The target is a glyoxalase-like domain-containing protein from Actinomycetes.

Target sequence: MGLRVDLTLDTRDAVTLAAFWKLALGYEDEPPPAPFTTRDEWVASFGEDPDDAGGGGAWLRDPAGAGPRLVLLDVPEPKVAKNRLHLDIRVAAGPDPWQGITAKADELVAAGGSVQQVYPGHHIVMTDPEGNEFCVGN

Starting nanobody, numbered sequentially along the chain: QVQLVESGGGLVQAGGSLRLSCVVSGSVSRILSMGWYRQAPGKQRELVAAINLITPIEYVDSVKGRFTISKDNAKKTVYLQMNSLKPEDTADYFCNLALRGGERENVWGQGTQVTVSS

Predicted structure:
């Protein structure tokens, strides 16, 4: 009877941001609720005015079922300040823990992220394509 | 301006059925949630059923299997089908619309009374 925690991240472009975070977390798309076969059908079922469709979202889950759901929701506001909550991605420590961290960071840069600060041997501070701050470490 | 108008309440005998309607008027965008709440005399307002972008469909445990939330987008109407009604379902029922982004707004209807006689 414990609590469940889901994460919601507001975004200006859920499609682009979902591609990044699926790679970053190893997450997959969560299927829409029955009877819908696509998330677009699900969102459309909310009946927003056709001339003012509110955009969409992305629903991401850990295929292992261990981590929280990550829901990305399109909102009209851009990011304007540093986030006070950020994720710490913990890469499994192999025989060379720092190389594992830098390899992950390089992968995420190639996917549209950016390095903000490097603490050699310890962790790397990054941002996603929309500037949301997070860390990569062990 | 978004407005919600409920209808379909009334007096019904235990075991009976009612269908509540909530007509949504005005321009609507960025819907997070739409649903039904109820408030019995002397009690706090409680969620009954909701359709939600994050957790798709929610029912309070006491109505599961008896109540069904649905919507008709062409009519801009949210329904609550209430079957196997019990006296403890007696309450004012309120339609609610929640929006995402900006200032998160909750829009409420004026409510419709459901009375279930034993």

All structures and binding changes here are a computational model's predictions, not measurements.

## Positions 54 and 102

What happens when the binder takes Ile54 to Phe and Gly102 to Ile? Ile54 packs against target Val71 and Leu73, and the two binder residues make backbone hydrogen bonds to target Arg69 and Glu77, respectively.

The candidate ranks far worse, with no reliable binding pose. Either larger side chain may crowd its site. The starting design remains the current lead.

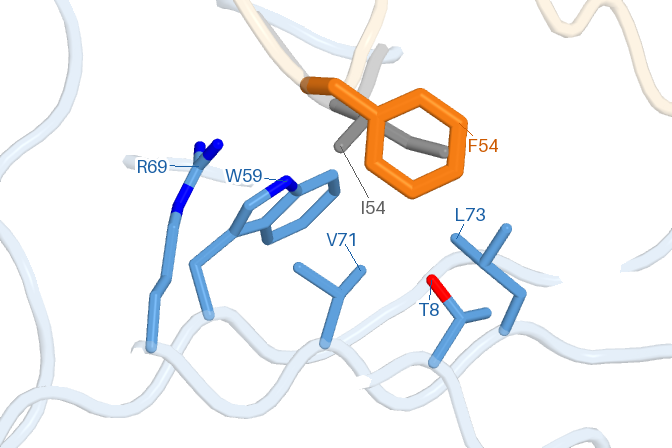
Ile54 to Phe, with the old side chain gray, the new one orange, and target residues including Val71 and Leu73 blue. Each close-up shows one of several predicted models, with close polar atoms joined by dashes; the text counts only contacts that most of the models share.

## Positions 27 and 53

How do Ser27 to Arg and Leu53 to Met fare? In CDR1, Ser27 hydrogen-bonds to target Asp49; in CDR2, Leu53 rests on target Phe46 and Leu73.

Computed binding goes up, and both mutations enter the current lead. Arg27 forms a salt bridge with target Asp51, while Met53 trades target Leu73 for packing on Trp59. Charge pairing, methionine's flexible fit or both could be responsible.

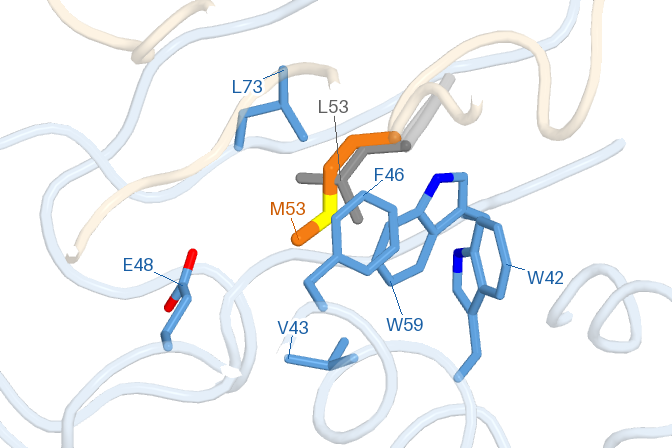
Leu53 to Met near target Phe46, Trp59 and Leu73.

## Position 56

What does Pro56 to Trp do? This CDR2 proline lies against target Pro33 and Trp42.

It is predicted to stabilize the complex greatly and is carried forward. Trp56 keeps both partners and adds target Phe36 and Phe46. Its broad ring probably buries more of this aromatic patch.

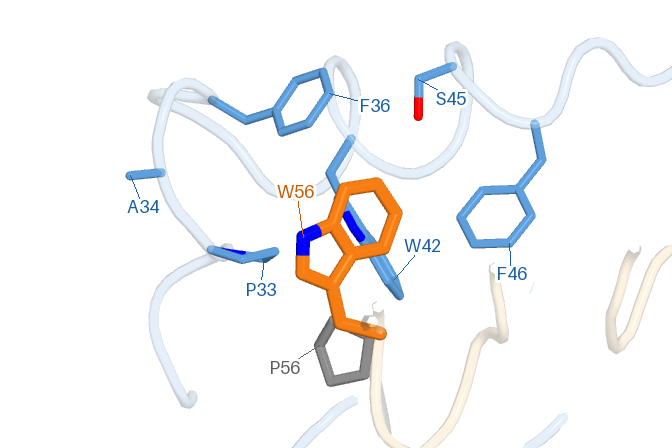
Pro56 to Trp among target Pro33, Phe36, Trp42 and Phe46.

## Position 32

Does Leu32 to Met matter? This CDR1 leucine only grazes target Phe46 and Leu73.

The modelled interface deteriorates, so Leu32 stays. Met32 packs on target Leu73, and the contacts do not explain the loss.

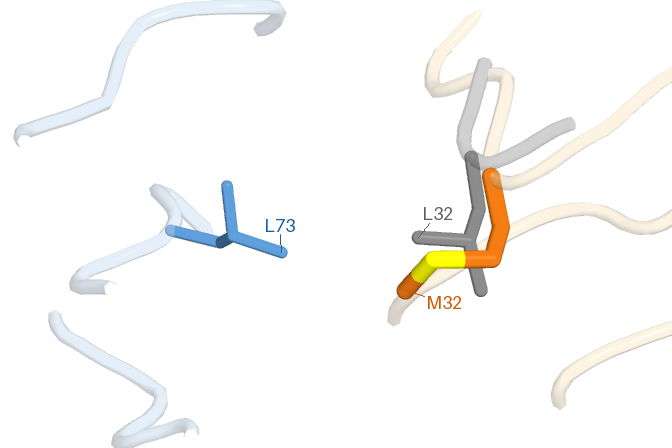
Leu32 to Met beside target Leu73.

## Positions 30, 52 and 100

What follows from Arg30 to Glu, Asn52 to Asp and Arg100 to Pro? Arg30 contacts target Glu48 and Pro76, and Asn52 brushes target Trp42 and Phe46. In CDR3, Arg100 forms a salt bridge with target Glu48 and hydrogen-bonds to the backbone of target Asp74.

Computed binding drops sharply, and no dependable pose emerges. Swapping two positive charges out and two negative ones in probably repels this acidic surface, though no single mutation can be blamed.

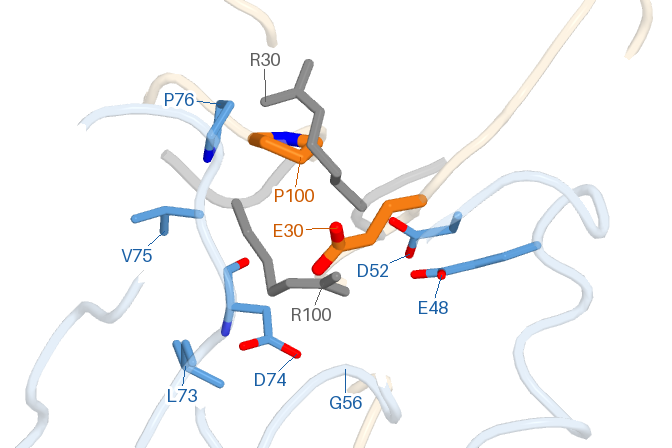
Arg100 to Pro and Arg30 to Glu, overlaid on the current lead's pose, near target Glu48, Asp74 and Pro76.

## Position 30

What about Arg30 to Ile alone? The arginine packs on target Pro76, and its backbone bonds to target Glu48.

This candidate ranks far worse, and the model cannot place it reliably. The lost charge may matter near so many target carboxylates, or isoleucine's branching may distort the loop.

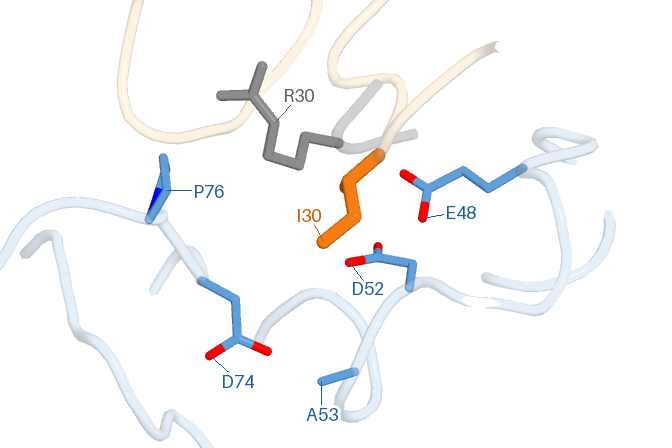
Arg30 to Ile, overlaid on the current lead's pose, near target Glu48, Asp52 and Pro76.

## Position 54

How does Ile54 to Leu compare? The isoleucine touches target Val71 and Leu73 and bonds through its backbone to Arg69.

Computed binding is about the same, and the current lead keeps Ile54. Leu54 loses target Val71 but retains the other contacts, suggesting that a similarly sized hydrophobic group suffices.

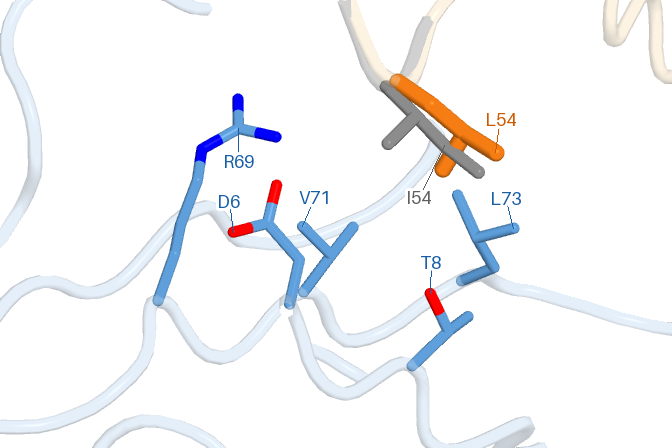
Ile54 to Leu near target Arg69, Val71 and Leu73.

## Positions 56 and 100

What comes of Trp56 to Gly with Arg100 to Tyr? Trp56 covers the target's aromatic patch, and Arg100 pairs with target Glu48.

The pair is predicted to destabilize the complex severely, leaving no credible pose. Both a large packing surface and a salt bridge are removed, and either loss could be decisive.

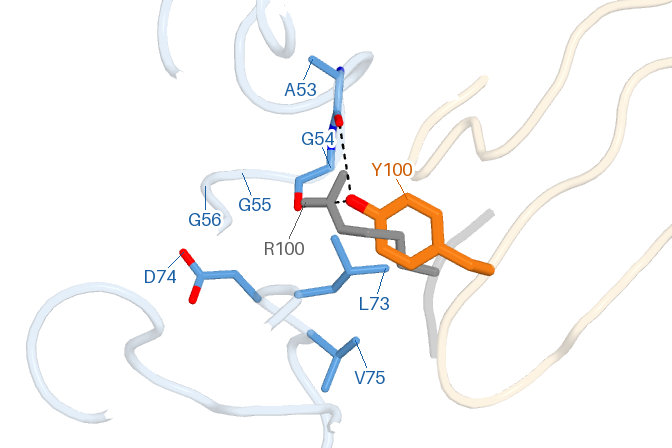
Arg100 to Tyr near target Gly56, Leu73 and Asp74.

## Position 26

What is the effect of Gly26 to Gln? This CDR1 glycine makes only glancing contact with target Asp49.

The candidate is predicted to bind much more weakly. Gln26 finds no lasting partner, binder Arg27 loses its salt bridge to target Asp51, and binder Val28 loses a backbone bond to Asp49. Glycine may allow a loop shape that positions these neighbors.

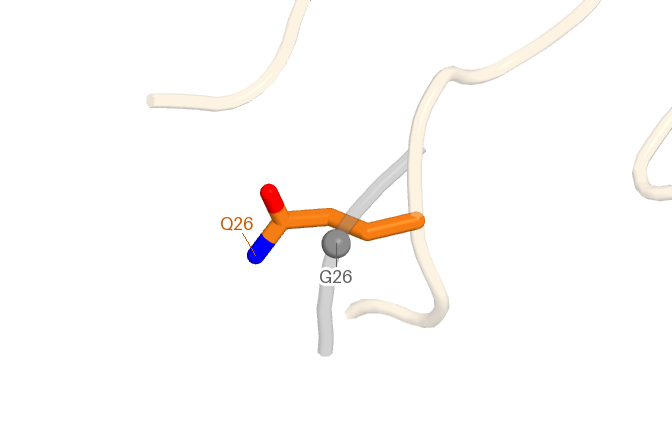
Gly26 to Gln, with no target residue close enough to be drawn.

## Position 56 again

How does Trp56 to Tyr perform? The tryptophan packs on target Pro33, Phe36, Trp42 and Phe46.

It ranks worse. Tyr56 hydrogen-bonds to target Glu30, Arg39 and Arg69 but leaves both phenylalanines. Those polar bonds, which compete with water, may not make up for tryptophan's larger hydrophobic face.

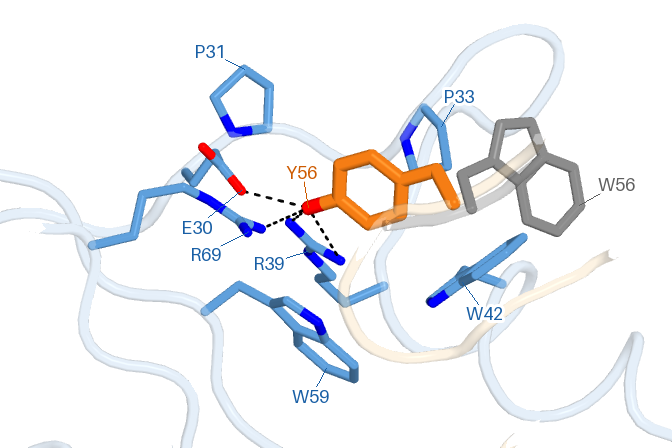
Trp56 to Tyr near target Glu30, Arg39, Trp42 and Arg69.

## Positions 28, 30 and 102

What do Val28 to Pro, Arg30 to Leu and Gly102 to Asn do together? The original residues make backbone hydrogen bonds to target Asp49, Glu48 and Glu77, respectively.

The modelled interface deteriorates markedly. Leu30 keeps the arginine's contacts and Asn102 adds bonding to target Glu77, but the pose shifts, Pro28 loses target Asp49, and binder Arg27 loses its salt bridge. Proline's missing amide hydrogen and the lost charge at position 30 are both plausible causes.

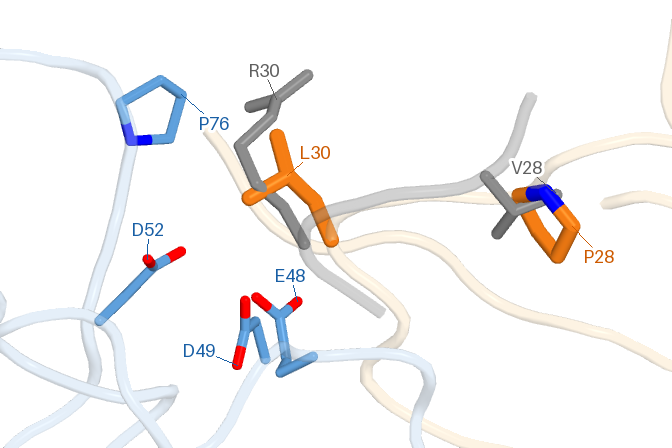
Arg30 to Leu and Val28 to Pro near target Glu48, Asp49 and Pro76.

## Position 54 again

What does Ile54 to Gln bring? The isoleucine sits on target Val71 and Leu73.

Computed binding falls steeply. Gln54 gains a hydrogen bond to target Thr8 and loses Val71. Since leucine loses that contact harmlessly, the likelier problem is a polar amide on a hydrophobic strand surface.

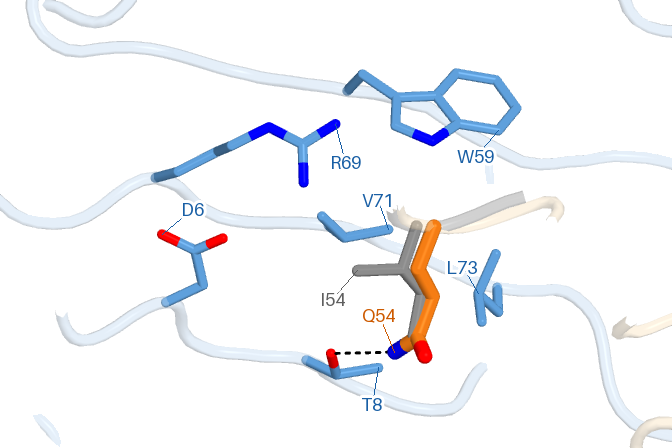
Ile54 to Gln near target Thr8, Val71 and Leu73.

## Positions 26, 51 and 100

How do Gly26 to Leu, Ile51 to Val and Arg100 to Gln fare? Gly26 skims target Asp49, Ile51 packs on target Phe46, and Arg100 pairs with target Glu48.

The candidate ranks far worse and has no trustworthy pose. Replacing Gly26 was already costly alone, and glutamine cannot form a salt bridge, so several causes are possible.

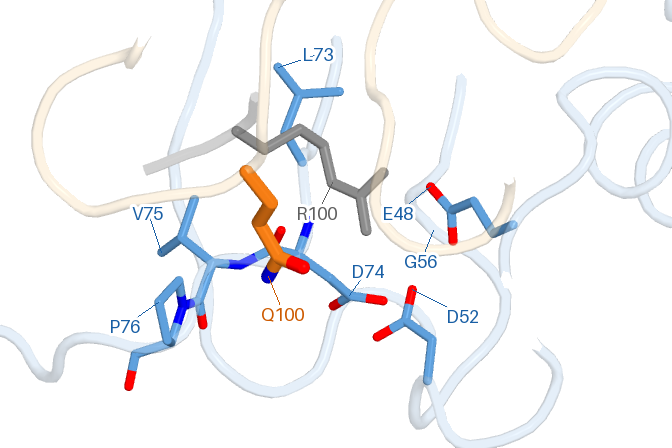
Arg100 to Gln, overlaid on the current lead's pose, near target Glu48, Leu73 and Asp74.

## Positions 29 and 100

What happens with Ser29 to Thr and Arg100 to Tyr? Ser29 lies against target Asp52, while Arg100 contacts target Glu48, Gly56, Leu73 and Asp74.

Much weaker binding is predicted, with no settled pose. Threonine is a modest change, so losing the arginine is the likelier cause.

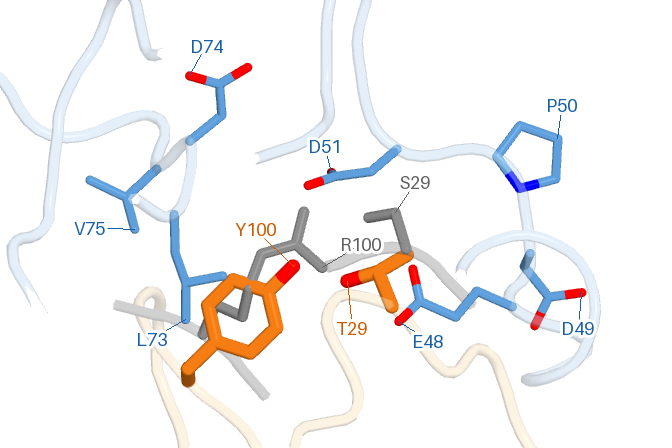
Arg100 to Tyr and Ser29 to Thr near target Glu48, Asp49 and Asp74.

## Positions 29, 34 and 51

What results from Ser29 to Thr, Met34 to Phe and Ile51 to Gln? Ser29 touches target Asp52, Met34 scarcely reaches target Phe46, and Ile51 packs on that same ring.

This candidate is predicted to bind more tightly, and all three mutations are kept. Thr29 contacts target Asp49 and Asp51, Phe34 packs on target Phe46, and Gln51 lies on target Trp42 and Phe46 while hydrogen-bonding to Ser45. Binder Trp56 leaves target Phe36 and gains Glu30 and Trp59. Fuller coverage of the aromatic patch may explain the gain, though no mutation is isolated.

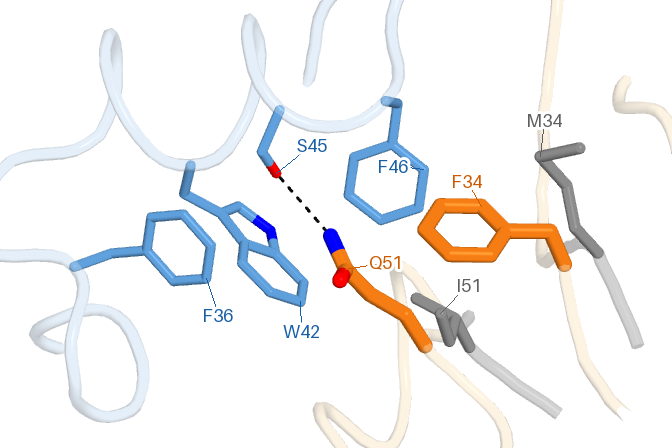
Ile51 to Gln and Met34 to Phe near target Trp42, Ser45 and Phe46.

## What the predictions favor

The last candidate is the best overall and ranks far better than the start, carrying Arg27, Thr29, Phe34, Gln51, Met53 and Trp56.

Final sequence: QVQLVESGGGLVQAGGSLRLSCVVSGRVTRILSFGWYRQAPGKQRELVAAQNMITWIEYVDSVKGRFTISKDNAKKTVYLQMNSLKPEDTADYFCNLALRGGERENVWGQGTQVTVSS

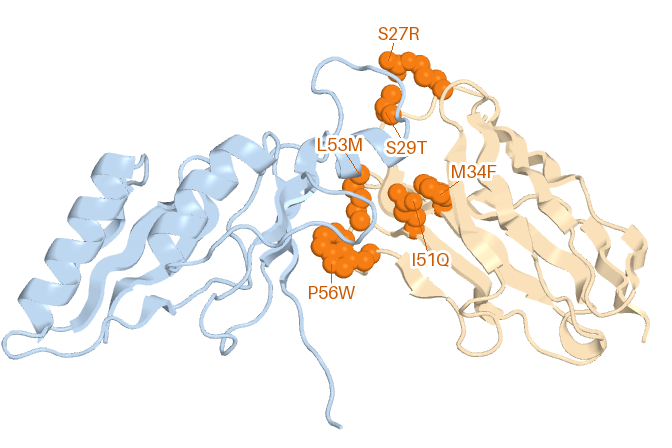
The final complex, with the target pale blue, the binder pale orange and side chains that differ from the start as orange spheres.

On the hydrophobic patch around target Pro33, Trp42, Phe46, Trp59 and Leu73, the predictions favor tryptophan at binder position 56, the clearest single gain, and isoleucine or leucine at 54. Binder Phe34, Gln51 and Met53 also cover this patch, though each arrived with other mutations.

Along the target's acidic loop, they favor arginines at binder positions 27, 30 and 100. In the final model, Arg27 lies against target Asp49, Arg30 pairs with Asp51, and Arg100 pairs with Glu48. Binder Val28 and framework Lys76 also bond to target Asp49.

They argue against replacing binder Gly26, Arg30 or Arg100, although Arg100 is never changed alone. They also disfavor Met32, Gln54 and Tyr56 in the binder, and the last two show that extra hydrogen bonds need not compensate for a poorer hydrophobic fit.